# Side-chain swaps in a minibinder against a Selenomonas DUF4406 domain-containing protein

Target sequence: MNLEGKIVFIAGAITGVTDYKEQFTSAEKNLQEQGATVINPAVLPSGLKWADYLRITKEMLQCADVVYVLPCWANSKGVLEELEVARKLDKEIIYAPTDEVDYAPLPWEPYVMSPFRAIQALGDMKEQFEAWDDVAALDMACRAIQYCWKNQPKQRI

Starting binder sequence: QSVLDFVQDEVDDYDGELSEETQEMIDNLEDIAELLTIGEKAFPNSKIVKQGAKAAKKIVKILLQ

Predicted complex (target, then binder):
């Protein structure tokens, strides 16, 4: 993948993830090797108020061309909120490959669309819907998919 | 009746012609309905999931208008 000249924001789970700084740093290095200028929110101090963290990372996201989503983000409210913002701003979203050794695909992937592709597809439908309560139906479907993904137990191989 | 069964029945009963763009949205919605059917089984007491499943039924009817 050629990321030359792109500004890339890394989105990933932080709450409850012991090694999150290592995950973000490893992703940053890989993206830089592909030519990206990387905005890594994990460089922010861990002692910030959560509201201030979100304020800063939303501004970082606005500066990016691309959002790179780390694996195992399903239980992260922060990432889901960032993805919603990224879609409103029409940012390119790239999902990091999963580690096949540590996790099986979720039960949905072998037989159905991934939750991220599903949310993206529902978002794209909004451009075709005119009535406000019809658009609300799309949002309700998105919320249900996000809920299932966030609360689904992880499967380990 | 699962949300997937409902969506498939609505598409099968539709007699008209669909644009390529609408057909793509219908194809995606069938996959989304399968996700929601699985979600309803996994979280049978969730209002959020039940409301999303009902919303998907509305969405297919809007697409087929």
């Amino acid at each position: 993948m050629n990321l030359e000249g792109k500004i890339v924001f890394i989105a990933g789970a932080i709450t409850g993830v012991t090694d999150y700084k290592e995950q973000f740093t490893s992703a940053e290095k890989n993206l830089q090797e592909q030519g990206a200028t990387v905005i890594n929110p994990a460089v922010l101090p861990s002692g910030l108020k959560w509201a201030d963290y979100l304020r800063i990372t939303k501004e970082m996201l606005q500066c990016a061309d691309v959002v790179y989503v780390l694996p195992c983000w399903a239980n992260s409210k922060g990432v889901l909120e960032e993805l919603e913002v990224a879609r409103k701003l029409d940012k390119e979203i790239i999902y990091a490959p999963t580690d096949e050794v540590d996790y099986a695909p979720l039960p949905w992937e072998p037989y159905v669309m991934s939750p991220f592709r599903a949310i993206q597809a529902l978002g794209d439908m909004k451009e075709q819907f005119e009535a406000w309560d019809d658009v609300a139906a799309l949002d309700m479907a998105c919320r249900a998919i996000q809920y299932c993904w966030k609360n689904q137990p992880k499967q380990r191989i | 009746q699962s949300v997937l069964d409902f969506v498939q029945d609505e598409v099968d009963d539709y007699d008209g012609e669909l644009s390529e763009e609408t057909q793509e949205m219908i194809d995606n919605l069938e996959d989304i309905a399968e996700l929601l059917t699985i979600g309803e089984k996994a979280f049978p007491n969730s209002k959020i999931v039940k409301q999303g499943a009902k919303a998907a039924k509305k969405i297919v009817k809007i697409l087929l208008q």

The site on this DUF4406 protein is largely helical. The binder's second helix lies against target Val112, Met113, Ala118, Leu122, Met125 and Ile145, while its third runs along target Phe129, Asp133, Asp134, Ala137 and Met140. Between these helices, binder Phe43 meets target Tyr147 and Cys148.

Every structure and outcome here is computed, and none rests on a binding measurement. Each mutant is compared with the template, the best design up to that point. Residues cited with numbers up to 65 are the binder's; higher numbers are the target's.

## A55K

A55K, in helix 3, is predicted to weaken binding greatly. Ala55 rests on target Ala137, and lysine also reaches Met140, but the binder shifts and loses hydrogen bonds to target Gln128 and the Asp133 backbone. A long, charged side chain probably fits poorly on this nonpolar patch.

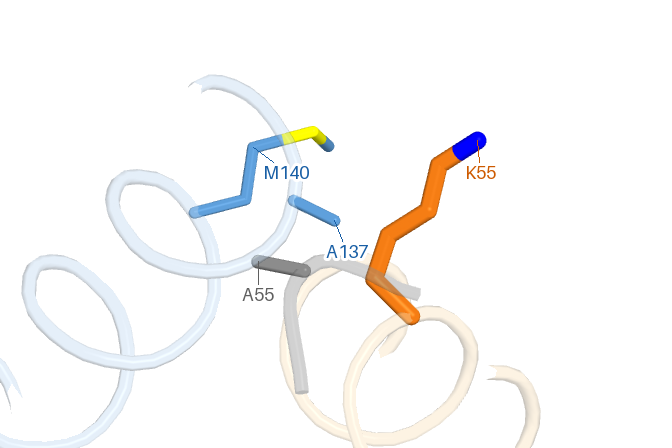
A55K beside target Ala137 and Met140, the old binder laid onto the new pose, with the old side chain gray, the new orange and the target blue. The close-ups each come from a single predicted structure, whose polar contacts are dashed; the text goes by what most predictions agree on, which may be fewer bonds.

## E34N, A56L and I62K

The mutant with E34N, A56L and I62K is superior by the score and becomes the template. Ile62 lies against target Phe129 and Asp134; lysine gives up the ring but forms a salt bridge with Asp134, which Lys58 relinquishes. Leu56 grazes target Leu122 and Ala141, where alanine has no steady contact, and Asn34 loosens the hold on Val112. Charge pairing and added nonpolar bulk may both help, though their shares cannot be separated.

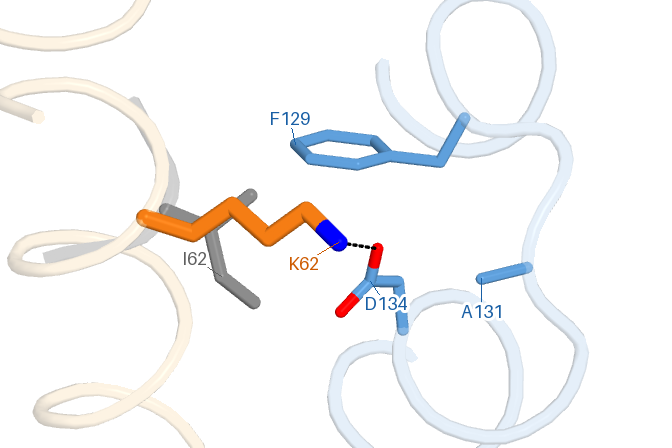
I62K with target Phe129, Ala131 and Asp134, the old binder laid onto the new pose.

## I32K

I32K is predicted to be severely damaging. Ile32, in helix 2, nestles among target Met113, Ala118 and Leu122, and with lysine the binder cannot be placed reliably. The likely cause is the cost of burying a charge among hydrophobic groups.

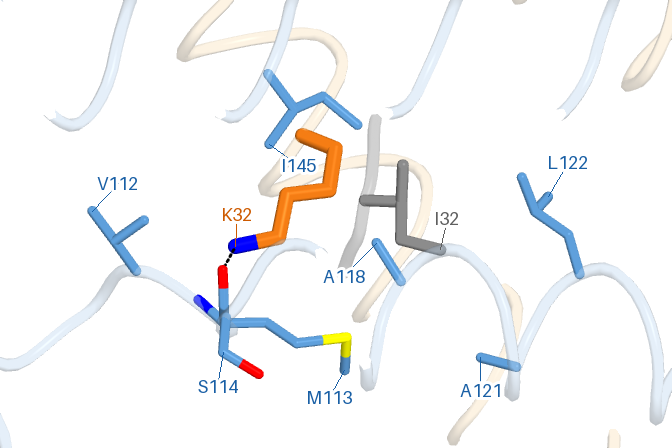
I32K with target residues including Met113, Ala118 and Leu122.

## N34F, I38Y and P44M

Together, N34F, I38Y and P44M are predicted to be tolerated, with no clear gain, and the template stands. Phe34 sits more firmly on target Val112, while Tyr38 loses isoleucine's contacts with Ala74 and Leu80. Neither residue at loop position 44 steadily touches the target. These changes may cancel or may each matter little.

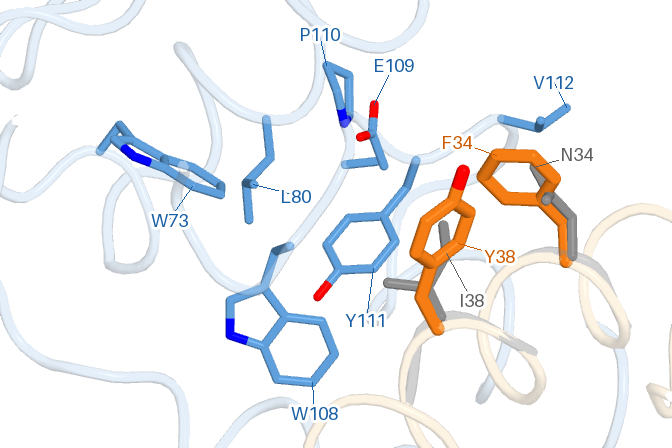
I38Y and N34F with target residues including Trp73, Leu80 and Val112.

## L36S, P44Q and I59L

Combining L36S, P44Q and I59L is expected to give a much weaker binder, and the pose moves. Leu36 covers target Ala144 and Ile145, which the small, polar serine leaves behind. Leu59 keeps isoleucine's nonpolar partners but loses Asp134, and position 44 stays unengaged. Lost hydrophobic packing at 36 is a plausible cause, though it is not isolated.

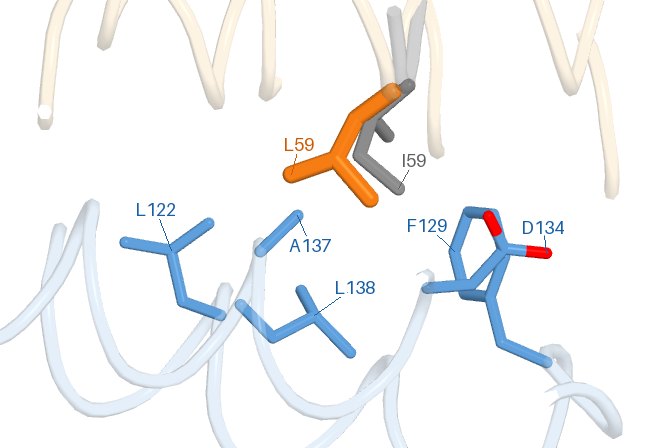
I59L with target Leu122, Phe129, Asp134, Ala137 and Leu138.

## I38A

I38A is about level with the template by the score and is not kept. Alanine gives up the packing of Ile38 on target Ala74 and Leu80, which suggests that these contacts contribute little.

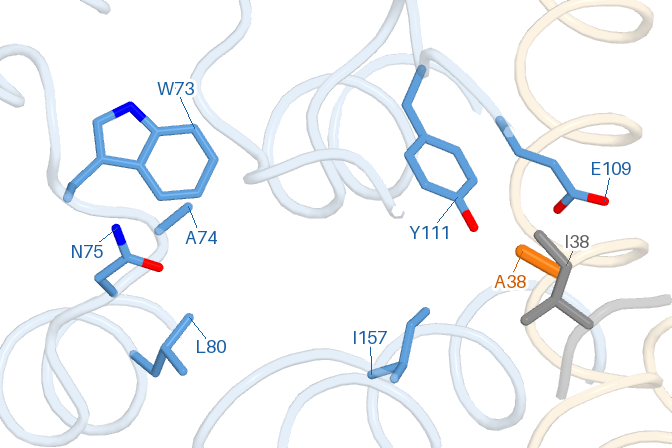
I38A with target residues including Ala74 and Leu80.

## I38E, A42K and G52A

By the score, the mutant with I38E, A42K and G52A is far inferior, and it has no dependable pose. In the template, Ile38 meets target Ala74 and Leu80, while Ala42 touches Trp73 and makes a backbone hydrogen bond with Arg87. Gly52 skims target Met140, Ala141 and Ala144. Lysine might be repelled by Arg87, or even a methyl at 52 might crowd the target.

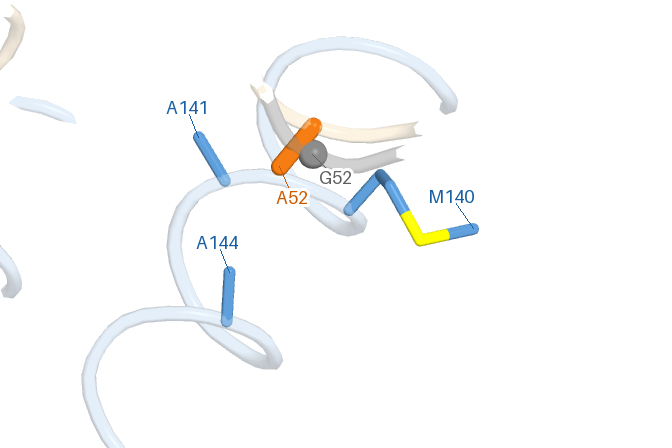
G52A with target Met140, Ala141 and Ala144.

## N34E, T37S and I38K

N34E, T37S and I38K leave predicted binding essentially unchanged and are not carried forward. Glu34 restores packing on target Val112, and position 37 remains out of steady contact. Lys38 leaves target Ala74 and Leu80 to brush Trp108, Glu109 and Pro110. Position 38 thus appears to accept quite different side chains.

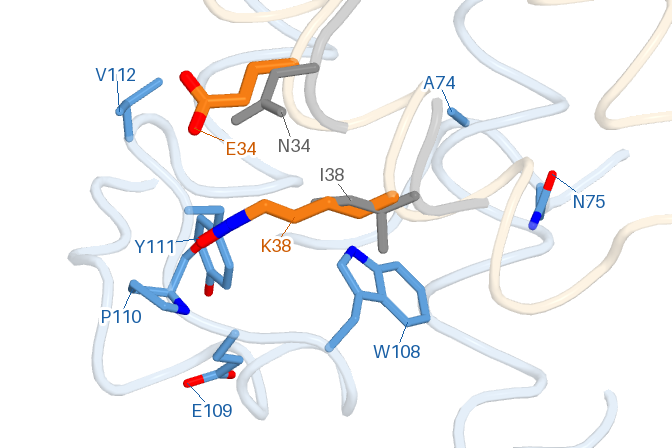
I38K and N34E with target residues including Trp108, Glu109, Pro110 and Val112.

## G39Y

G39Y is predicted to strengthen binding, and this mutant becomes the template. Gly39, in helix 2, makes only glancing contact with target Cys148. Tyrosine lies against Ile145 and Cys148 and hydrogen-bonds to Gln152. Its ring apparently fills vacant nonpolar space while its hydroxyl finds a polar partner, outweighing losses elsewhere, such as Leu36 leaving target Ala144.

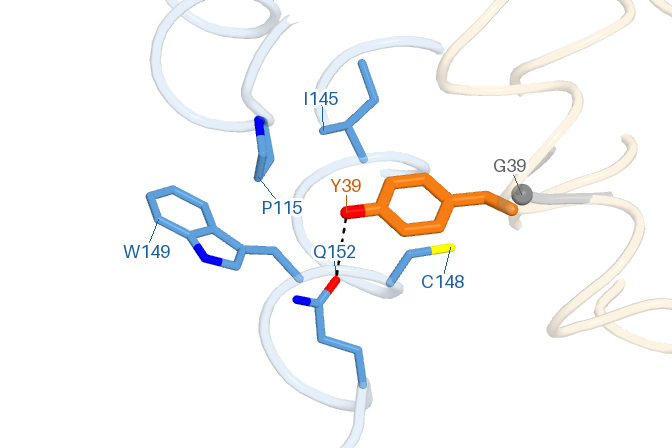
G39Y with target Pro115, Ile145, Cys148, Trp149 and Gln152.

## F43Y, L56A and L63I

The set F43Y, L56A and L63I is predicted to be damaging. Phe43 spans target Tyr147, Cys148 and Asn151, whereas tyrosine retains only Cys148. Ala56 loses leucine's light touch on target Leu122 and Ala141, and Ile63 stays on Phe129. Reduced packing at 43, 56 or both could account for the decline.

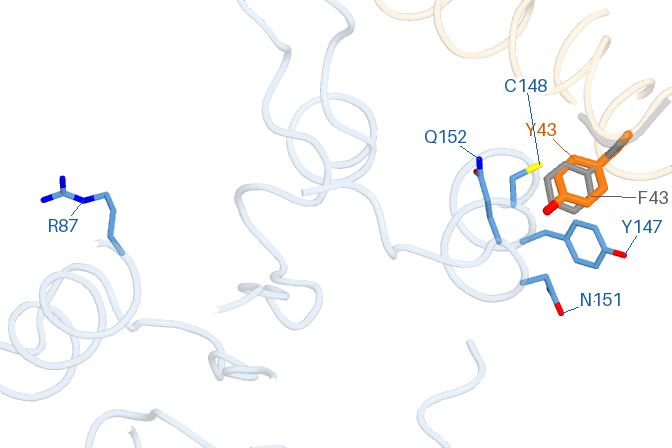
F43Y with target residues including Tyr147, Cys148 and Asn151.

## A42D, A55V and I59E

With A42D, A55V and I59E, the mutant is expected to be a weaker binder. Glu59 abandons isoleucine's contacts with target Phe129 and Leu138 and brings a negative charge close to Asp134, the likeliest liability. Asp42 exchanges the hydrogen bond to target Arg87 for contact with Pro153, while Val55 adds Ala141 to alanine's partners.

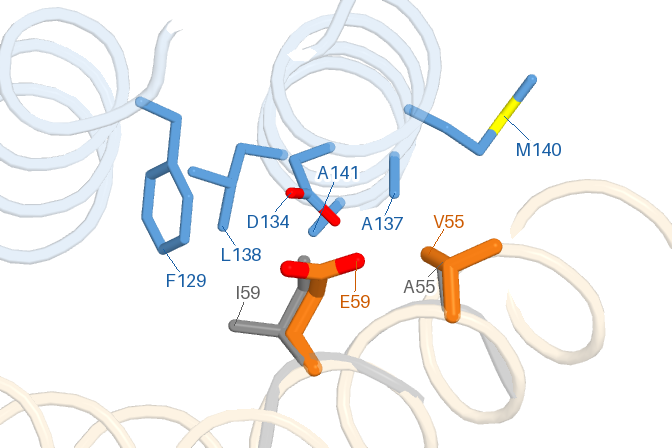
I59E and A55V with target residues including Phe129, Asp134 and Ala137, the old binder laid onto the new pose.

## L35Y, A42L and K62Y

L35Y, A42L and K62Y are predicted to weaken binding sharply, leaving the pose uncertain. In the template, Leu35 rests on target Pro115, Ala42 bonds to Arg87 through the backbone, and Lys62 pairs with Asp134. Added bulk may crowd the first two positions, and Tyr62 cannot form a salt bridge, but no single swap can be blamed.

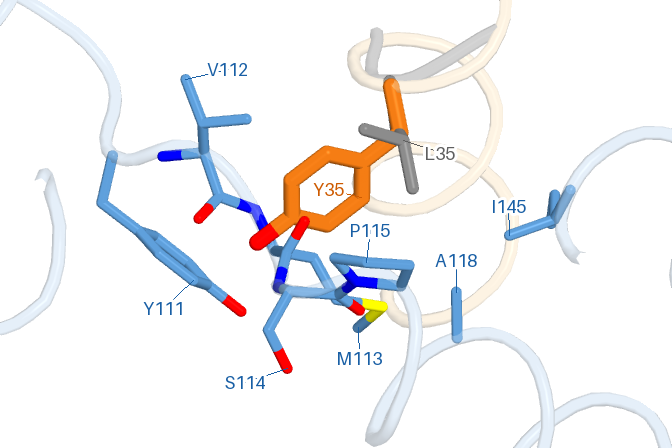
L35Y with target residues including Val112, Pro115 and Ala118, the mutant laid onto the template's pose.

## L56I

L56I is predicted to be neutral, so leucine stays. Isoleucine trades light contact with target Leu122 and Ala141 for firmer packing on Ala141 alone, and Lys58 regains its salt bridge with Asp134. Either aliphatic shape seems to serve.

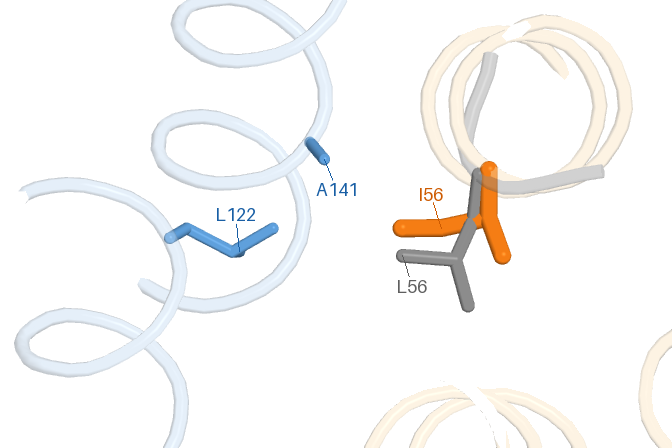
L56I with target Leu122 and Ala141.

## P44A

The loop swap P44A is predicted to be tolerated without benefit and is not adopted. In this template Pro44 touches target Arg87. Alanine loses that contact as Phe43 picks up Gln152, so the proline seems dispensable.

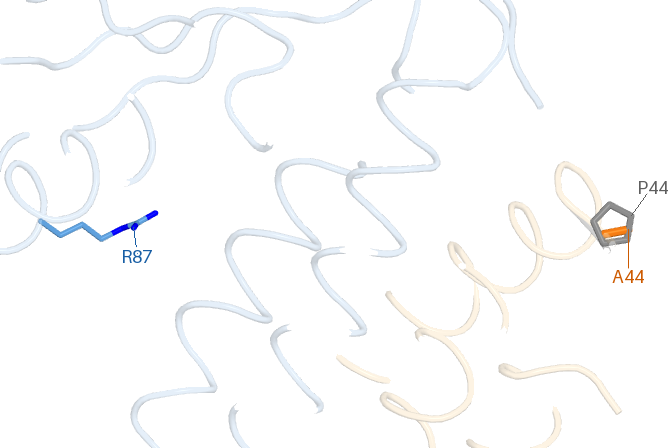
P44A with target Arg87.

## I32L

I32L is inferior by the score. Leucine meets the same target residues as isoleucine, Met113, Ala118 and Leu122, although Leu35 slips off Pro115. The contacts do not fully explain the result; isoleucine's branching may simply fit better.

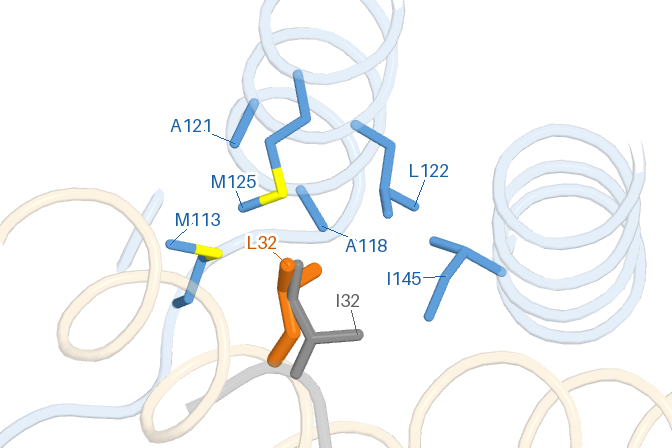
I32L with target residues including Met113, Ala118 and Leu122.

## L29F, Y39M and K62T

A much weaker binder is expected from L29F, Y39M and K62T. Phe29 keeps target Met125 and adds Leu138. Met39 preserves the packing on Ile145 and Cys148 but lacks the hydrogen bond to Gln152, and Thr62 touches Phe129 instead of pairing with Asp134. The lost polar interactions may be responsible, as may the extra bulk at 29.

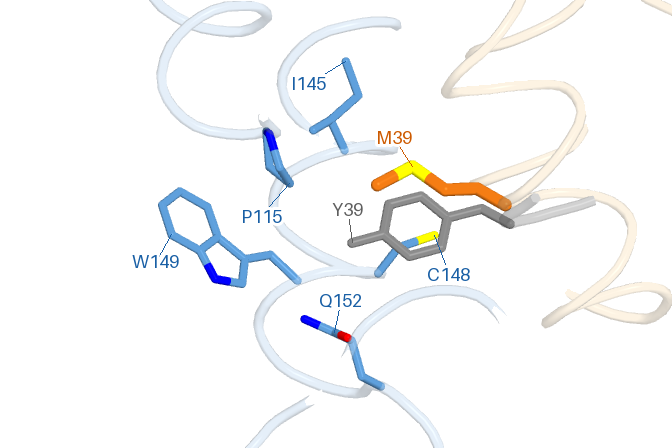
Y39M with target Pro115, Ile145, Cys148, Trp149 and Gln152.

## The final design

The best design carries E34N, G39Y, A56L and I62K. It is far superior to the start by the score, and its interface is modelled with confidence.

Final binder sequence: QSVLDFVQDEVDDYDGELSEETQEMIDNLEDIANLLTIYEKAFPNSKIVKQGAKALKKIVKKLLQ

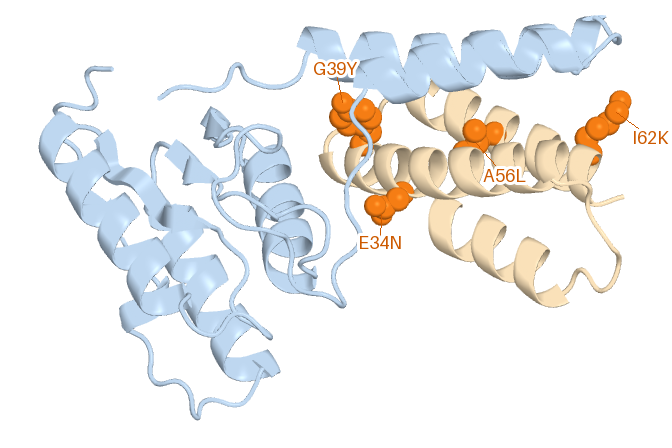
The final complex, with the target pale blue, the binder pale orange and side chains that differ from the start as orange spheres.

## What this target wants from a binder

The predictions favor a hydrophobic center with well-placed polar partners. The clearest preferences come from single swaps: isoleucine at binder position 32, against target Met113, Ala118 and Leu122; tyrosine at 39, reaching Ile145, Cys148 and Gln152; and alanine over lysine at 55, facing Ala137. Lysine at 32 or 55 is best avoided, and even leucine at 32 carries a predicted cost.

Less certain evidence from combined swaps favors keeping Leu35 on target Pro115, Leu36 on Ile145, Phe43 on Tyr147 and Cys148, Ile59 on Phe129 and Leu138, and Lys62 paired with Asp134. It also suggests keeping positions 42 and 52 small, using leucine or isoleucine at 56, and avoiding negative charge near target Asp134. Binder positions 34, 38 and 44 appear the most open to variation.